The target is a TPR repeat protein from an uncultured bacterium.

Target sequence: MKMTINLRKVLFFLLTLCLIGSAYAQDTALKEAEVAYTKEDYAKAIELYEGILKSNGESAAVYYNLGNTYYKAGKIAPAILNYERCLLLDPGDSDARFNLQMARQKTRAGW

Starting nanobody, numbered sequentially like the target: DVQLVESGGGLVQPGGSLRLSCAASESISPFAPMAWYRQGPGEQRELVAVINFADTTKYADSVKGRFTISRDNAKNMVYLLMSNLRPEDTAVYYCNRYRKGPWGQGTQVTVSS

The predicted pose of the binder on its target:
Amino acid sequence: MKMTINLRKVLFFLLTLCLIGSAYAQDTALKEAEVAYTKEDYAKAIELYEGILKSNGESAAVYYNLGNTYYKAGKIAPAILNYERCLLLDPGDSDARFNLQMARQKTRAGW
Amino acid sequence: DVQLVESGGGLVQPGGSLRLSCAASESISPFAPMAWYRQGPGEQRELVAVINFADTTKYADSVKGRFTISRDNAKNMVYLLMSNLRPEDTAVYYCNRYRKGPWGQGTQVTVSS
């Protein structure tokens, strides 16, 4: 007796494999971004963090790291944007709130 | 879990200096604000110094001008340089992520003649 392959089960299995692979790729990219940041390669760290957001969706933790990375790169407006996005997802993040206030004070220094 | 090991404490005379070190068992996020705390005999643990990802620092009023917190992300280290030490600085000193636990063993600093 031949077993009939159910197309719905095959599609569900393939979808599950894609989700597992995507999560694994995200973990690798997060590690690479942190290494780039630690080596002060902020352009590469930004590229990697933005790639994670594009591929895997929004994350408060990634927005926080991206905000810090933009800040260190001297790009204060994108830093503020990313801290604000972090706080939309996680309003209780006191580190993000402190860093947002710090970044906003830098924009006022040009008064 | 990352383990933080404090070292560099000891017995020192008033007016002396010590440099405390905080080593992590593995890489700590460079984005995490780090802090030194202390707990004297019969006292509550208090915040001493904080350093954030951008090297912005804060200090307790009791140590301003005498203590300097710093970090070296490449070496995965946090430091506390203590100068002009006083008997009231006698405490166990702890390093941790700012506003996080759990606590390690700490390093004892004793300021006595």
């Amino acid at each position: 007796m031949k077993m009939t392959i159910n197309l719905r089960k095959v599609l569900f299995f393939l979808l599950t494999l894609c989700l597992i692979g995507s999560a694994y790729a995200q973990d690798t990219a997060l590690k690479e971004a942190e290494v780039a940041y630690t080596k002060e390669d902020y352009a590469k760290a930004i590229e990697l963090y933005e790639g994670i957001l594009k591929s895997n969706g929004e994350s408060a933790a990634v927005y926080y790291n991206l905000g810090n990375t933009y800040y260190k790169a001297g790009k204060i407006a994108p830093a503020i944007l990313n801290y604000e996005r972090c706080l939309l997802l996680d309003p209780g993040d006191s580190d993000a709130r402190f860093n947002l206030q710090m970044a906003r004070q830098k924009t006022r220094a040009g008064w | 879990d990352v383990q933080l090991v404090e070292s560099g404490g000891g017995l020192v005379q008033p007016g002396g200096s010590l440099r405390l070190s905080c080593a992590a068992s593995e890489s700590i996020s460079p984005f995490a604000p780090m802090a030194w705390y202390r707990q004297g005999p019969g006292e509550q643990r208090e915040l001493v110094a904080v350093i954030n990802f951008a090297d912005t620092t804060k200090y307790a009023d009791s140590v301003k001008g005498r203590f300097t917190i710093s970090r070296d992300n490449a070496k995965n280290m946090v430091y506390l340089l203590m100068s002009n030490l006083r008997p009231e600085d006698t405490a166990v000193y702890y390093c941790n992520r700012y506003r996080k636990g759990p606590w390690g063993q700490g390093t004892q600093v004793t300021v006595s003649s």

All structures and outcomes here come from computer prediction rather than measurement, and may not reflect real binding.

## Mutant 1: N52F

The binder's Asn52, in CDR2, only grazes target Phe98, Asn99 and Met102. Compared with the parent sequence (the best design so far, here the starting one), N52F ranks lower for predicted binding and is dropped. It cannot be placed reliably on the target, perhaps because a rigid ring needs more room than this position offers.

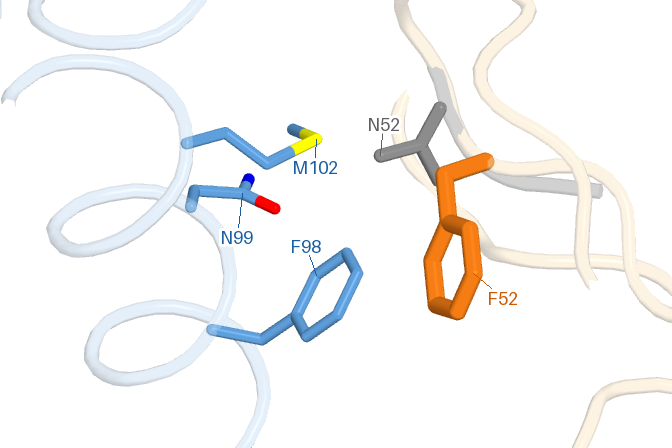
N52F near target Phe98, Asn99 and Met102, with the old side chain gray, the new one orange and target residues blue. Only one of the repeated predictions is pictured each time, with dashes for its possible hydrogen bonds; a bond that most other predictions lack is treated as absent in the text.

## Mutant 2: R99T

In CDR3, the binder's Arg99 hydrogen-bonds to target Ser94. R99T is predicted to lower affinity and is discarded. Its binding position is uncertain, but threonine plausibly lacks the reach and positive charge that suit arginine to this acidic stretch of the target.

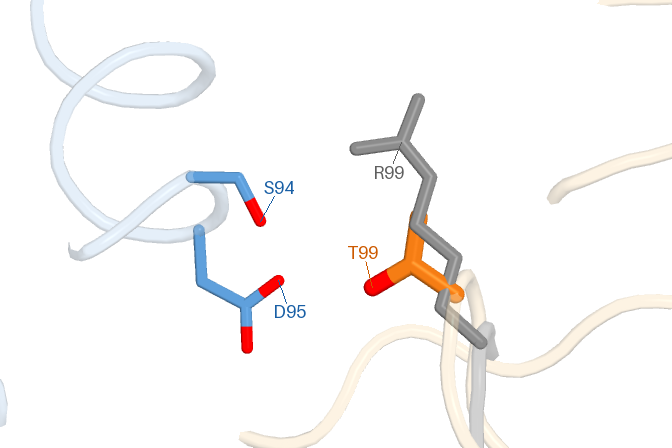
R99T beside target Ser94 and Asp95.

## Mutant 3: F53Y

The binder's Phe53, in CDR2, nestles among target Asn68, Tyr71, Lys72, Asn99 and Met102. Predicted binding worsens sharply with F53Y, so phenylalanine stays. No dependable complex emerges. Tyrosine adds only a hydroxyl, which suggests that the pocket poorly accommodates a longer ring tip.

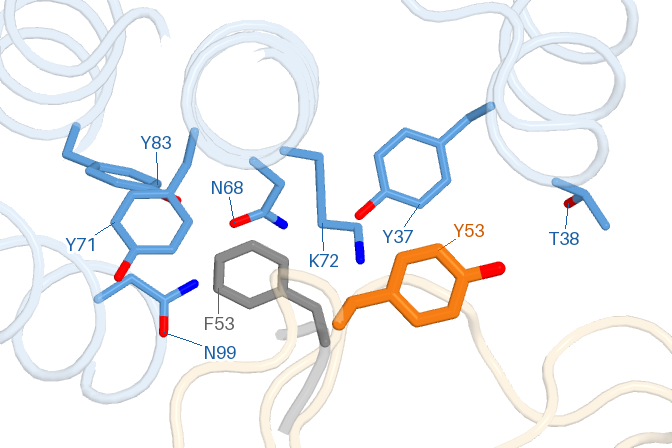
F53Y among target Asn68, Tyr71, Lys72, Tyr83 and Asn99.

## Mutant 4: F31L

In CDR1, the binder's Phe31 lies against target Tyr37, Tyr49, Asn65 and Asn68, and its backbone hydrogen-bonds to Tyr64. F31L ranks above the parent sequence for predicted binding and is carried forward.

Leucine keeps those side-chain contacts except Tyr49, and the backbone bond moves to target Asn68. Binder Ser29 replaces Pro30 as the partner of target Glu34, while binder Asn52 settles against target Phe98 and hydrogen-bonds to Asn99. The benefit may come from this resettling of the loops.

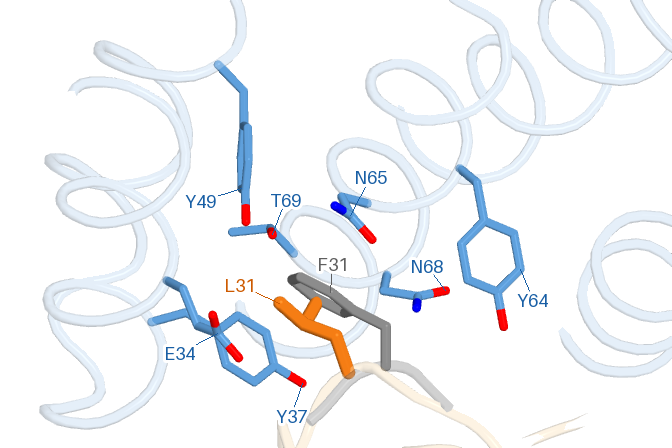
F31L among target Tyr37, Tyr49, Tyr64, Asn65 and Asn68.

## Mutant 5: L31N+Y98L

The binder's Leu31 contacts target Tyr37, Asn65 and Asn68, while its Tyr98, in CDR3, rests against target Asp95. The pair is predicted to reduce affinity greatly and is rejected. No reliable arrangement is found. Both mutations remove nonpolar surface, but their effects cannot be separated.

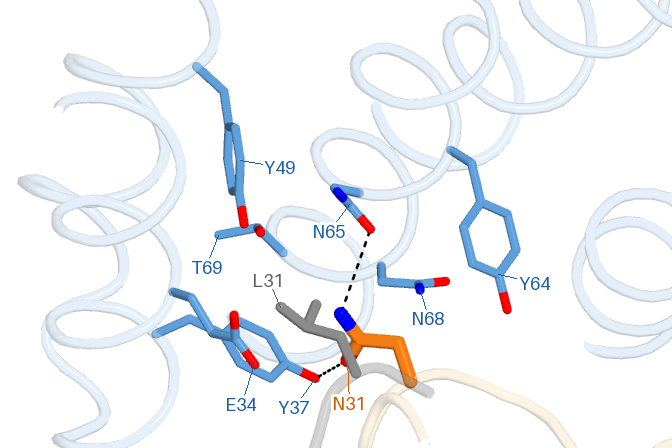
L31N near target Tyr37, Tyr64, Asn65 and Asn68.

## Mutant 6: L31N+F53M

This mutant changes the binder's Leu31, next to target Tyr37, and Phe53, in the pocket by target Tyr71. Modelled binding worsens, and the parent sequence stands.

The nanobody shifts. Its Asn31 hydrogen-bonds to target Tyr37 and Asn65, and its Met53 touches Asn68, Tyr71 and Asn99 but not Met102. New hydrogen bonds need not help, since polar groups must give up water to form them.

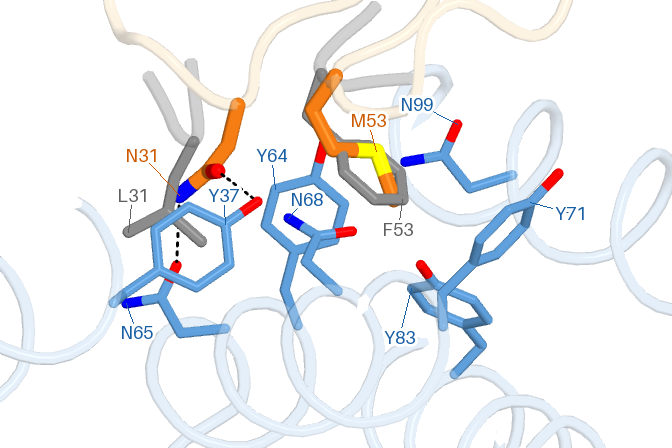
L31N+F53M with target Tyr37, Asn65, Asn68, Tyr71 and Asn99.

## Mutant 7: P33V

The binder's Pro33, in CDR1, makes only glancing contact with target Tyr64 and Asp95. P33V ranks higher for predicted binding and joins F31L in the parent sequence.

Val33 sits against target Asp95 and Phe98, and its backbone hydrogen-bonds to Asp95. Proline has no backbone NH to donate, so freeing that group is a likely reason. Binder Val50 also reaches target Phe98, and the backbone bond from binder position 31 returns to target Tyr64.

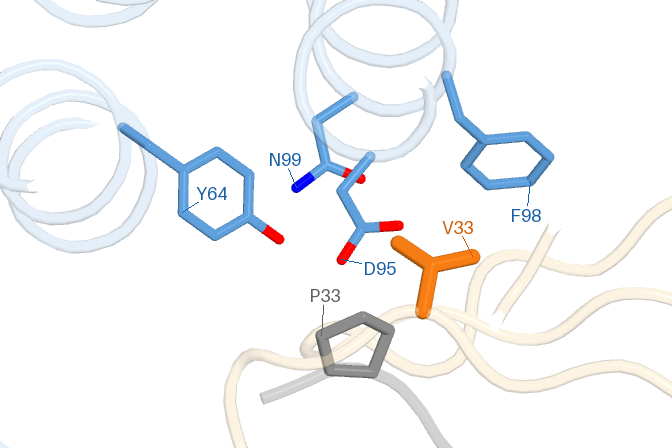
P33V beside target Tyr64, Asp95 and Phe98.

## Mutant 8: F53H

The binder's Phe53 still meets target Asn68, Tyr71, Lys72, Asn99 and Met102. F53H is expected to leave affinity about unchanged and is not adopted.

Histidine keeps a ring against target Asn68, Tyr71 and Lys72, and hydrogen-bonds to Asn99 and the backbone of Asn68. These bonds may roughly offset the cost of burying a more polar ring and losing the Met102 contact.

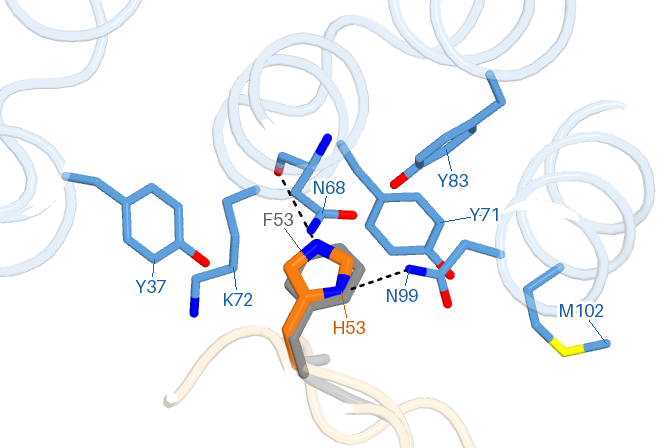
F53H among target Asn68, Tyr71, Lys72, Asn99 and Met102.

## Mutant 9: F53V+T56I

In CDR2, the binder's Phe53 fills its pocket and Thr56 touches target Met102. Predicted binding becomes much worse with this pair, which is set aside. The complex is too uncertain to interpret. Valine may underfill the pocket, though isoleucine could also be responsible.

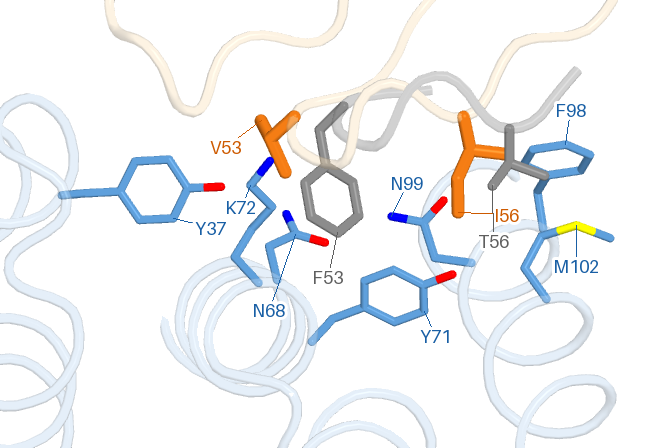
F53V+T56I near target Asn68, Tyr71, Phe98 and Met102.

## Mutant 10: L31I+V33R

The binder's Leu31 contacts target Tyr37 and Asn68, and its Val33 contacts Asp95 and Phe98. The mutant ranks far below the parent sequence for predicted binding and is dropped. It has no trustworthy placement. Arginine might crowd the spot valine fits, or isoleucine's branch near the backbone might disturb CDR1.

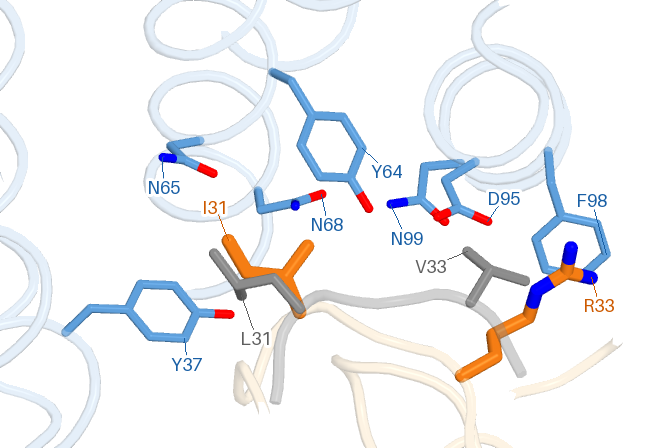
L31I+V33R near target Tyr37, Asn68, Asp95 and Phe98.

## Mutant 11: V50M

The binder's Val50, in CDR2, leans on target Phe98. V50M is predicted to weaken affinity, so valine stays. Methionine still touches that ring, but binder Val33 and Tyr98 lose contact with it. The longer side chain seems to displace neighbors that share the same surface.

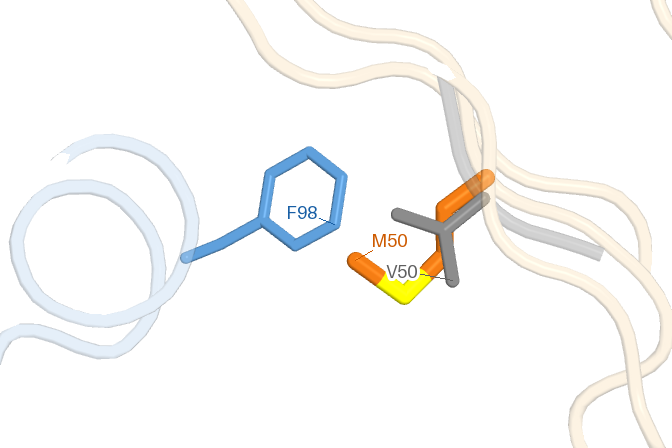
V50M beside target Phe98.

## Mutant 12: N52H+R97H

The binder's Asn52 touches target Phe98 and hydrogen-bonds to Asn99, while Arg97, in CDR3, forms a salt bridge with target Asp95. Computed binding deteriorates greatly, and neither mutation is kept. No convincing complex results. Shorter and mostly uncharged, histidine probably cannot replace the salt bridge, and a ring at position 52 may also be too bulky.

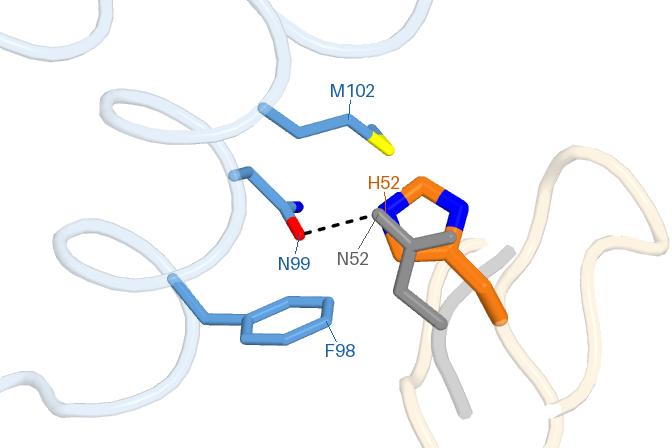
N52H near target Phe98, Asn99 and Met102.

## Mutant 13: A32N

The binder's Ala32, in CDR1, just brushes target Asp95. A32N ranks lower for predicted binding and is not retained. Asparagine only skims target Tyr64 and Asp95. Elsewhere, binder Phe53 loses target Met102, while binder Thr56 and Tyr98 gain hydrogen bonds. These mixed changes do not clearly explain the result.

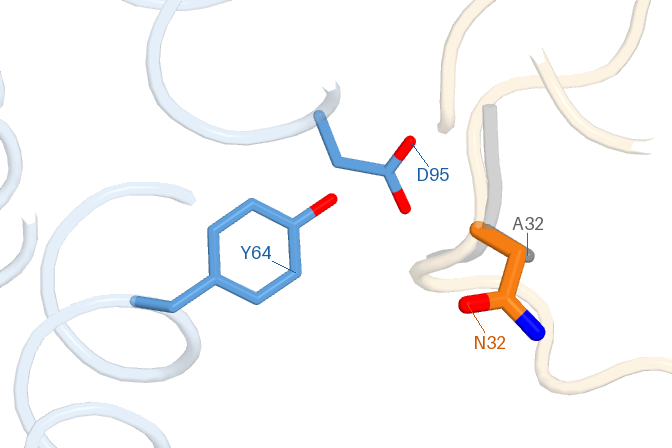
A32N beside target Tyr64 and Asp95.

## Mutant 14: L31G+A54G

The binder's Leu31 lies against target Tyr37 and Asn68, and Ala54, in CDR2, against target Tyr71. The pair is expected to cut affinity severely and is discarded.

Gly31 retains only the backbone bond to target Tyr64, and Gly54 makes no lasting contact. A new salt bridge from binder Asp55 to target Lys72 apparently cannot compensate for lost packing and more flexible loops.

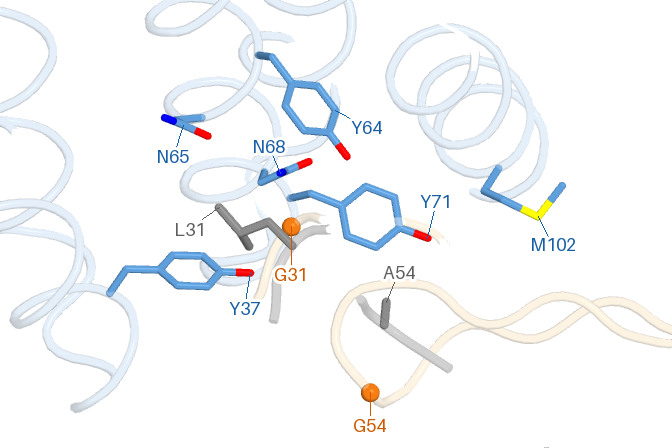
L31G+A54G with target Tyr37, Tyr64, Asn68 and Tyr71.

## Mutant 15: V50P+A54P

The binder's Val50 and Ala54 touch target Phe98 and Tyr71, respectively. Predicted binding falls steeply with the two prolines, leaving the parent sequence unchanged. The mutant finds no reliable placement. Proline restricts the backbone and removes its NH, so either mutation could distort CDR2.

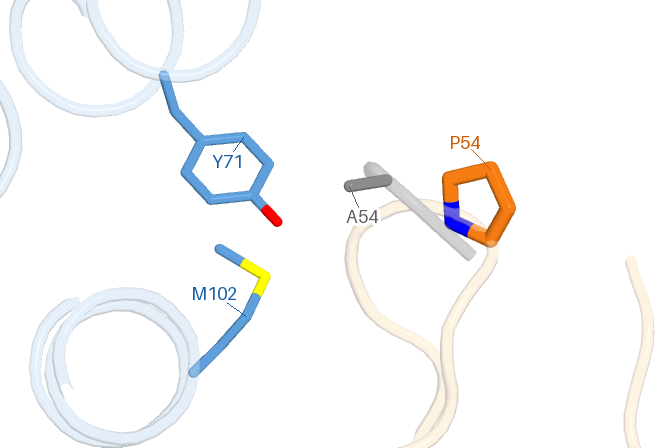
A54P, overlaid on the parent sequence's pose, near target Tyr71 and Met102.

## Mutant 16: L31Q+F53Y

Here the binder's Leu31, against target Tyr37 and Asn68, changes along with Phe53 in its pocket. The mutant ranks much lower for predicted binding and is rejected.

Gln31 touches target Tyr37 and Asn65. Tyr53 hydrogen-bonds to target Tyr83 but no longer meets Met102. F53Y also fared badly alone, making it a suspect despite that bond, though glutamine may contribute.

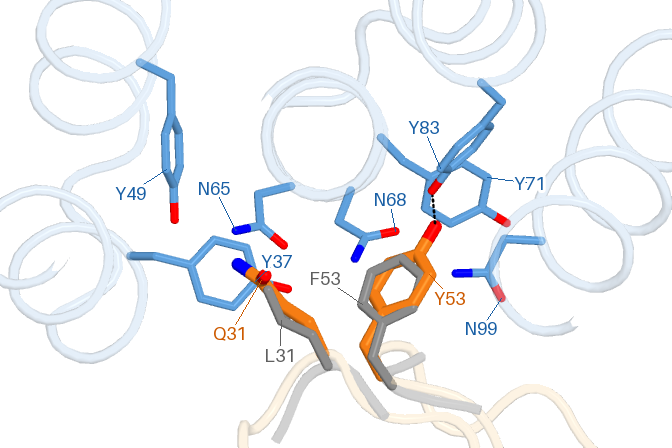
L31Q+F53Y with target Tyr37, Asn65, Tyr71 and Tyr83.

## Mutant 17: L31F+Y98L

The binder's Leu31 contacts target Tyr37 and Asn68, and its Tyr98 now contacts target Ser94 and Phe98. The pair is predicted to enhance affinity, and both mutations enter the parent sequence.

The restored Phe31 adds side-chain contact with target Tyr64 and Asn65, while Leu98 keeps tyrosine's partners. Binder Phe53 loses target Met102. Leucine was preferred at position 31 earlier, so either Y98L supplies the gain or the surrounding changes, including Val33, now favor the ring.

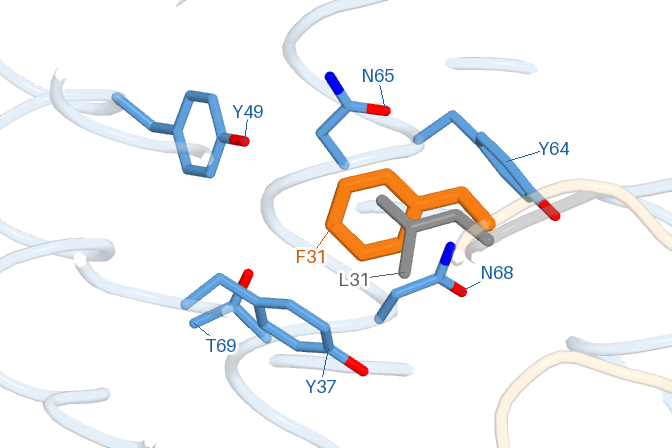
L31F among target Tyr37, Tyr64, Asn65 and Asn68.

## Mutant 18: P30S+F53H

The binder's Pro30, in CDR1, rests on target Tyr37, and Phe53 contacts target Asn68, Tyr71, Lys72 and Asn99. Predicted binding improves, and both mutations are kept.

Ser30 scarcely reaches target Tyr37, while His53 again hydrogen-bonds to Asn99 and the Asn68 backbone. As in mutant 8, binder Thr56 gains a hydrogen bond to target Tyr71 and binder Ala54 meets Lys72. F53H alone was about neutral, so the gain may reflect a more relaxed CDR1 or the changed parent sequence.

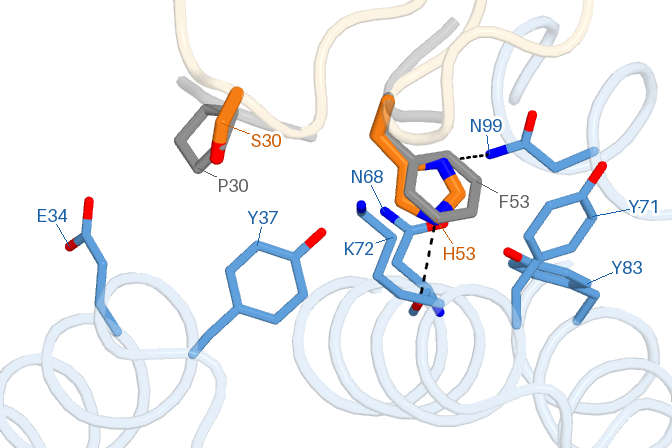
P30S+F53H with target Tyr37, Asn68, Tyr71 and Asn99.

## What the predictions favor

Mutant 18 is the best design overall. It carries P30S+P33V+F53H+Y98L relative to the start, ranks far higher for predicted binding and has a confidently modelled interface.

Final sequence: DVQLVESGGGLVQPGGSLRLSCAASESISSFAVMAWYRQGPGEQRELVAVINHADTTKYADSVKGRFTISRDNAKNMVYLLMSNLRPEDTAVYYCNRLRKGPWGQGTQVTVSS

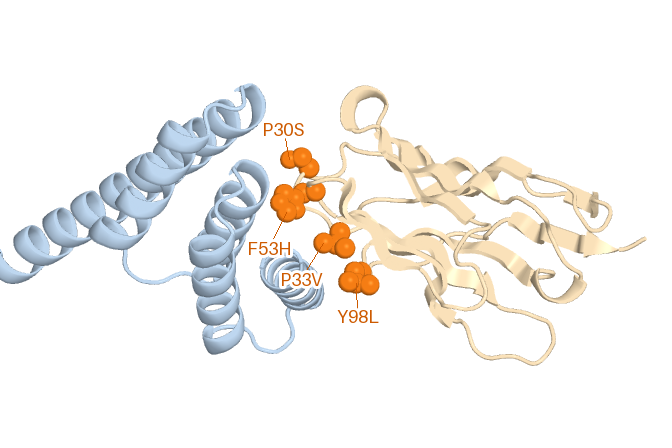
The final complex, with the target pale blue, the binder pale orange and side chains that differ from the start as orange spheres.

In CDR1, the predictions favor phenylalanine or leucine at binder position 31 against target Tyr37 and Asn68, and valine at 33, with its backbone free to bond to target Asp95. In CDR2, position 53 suits histidine or phenylalanine beside target Tyr71, and Asn52 supplies a hydrogen bond to target Asn99.

Target Phe98 is a shared nonpolar anchor, met by binder Val33, Val50, Asn52, Lys58 and Leu98, where modest side chains seem to leave room for one another. The acidic patch nearby favors long, positive residues: binder Arg97 pairs with target Asp95, and binder Arg99 with target Asp93.

On the binder, avoid tyrosine at 53, phenylalanine at 52, methionine at 50, asparagine at 32 and threonine at 99. Polar residues or glycine at 31, and prolines in CDR2, also look unfavorable, though they were tested only alongside other mutations.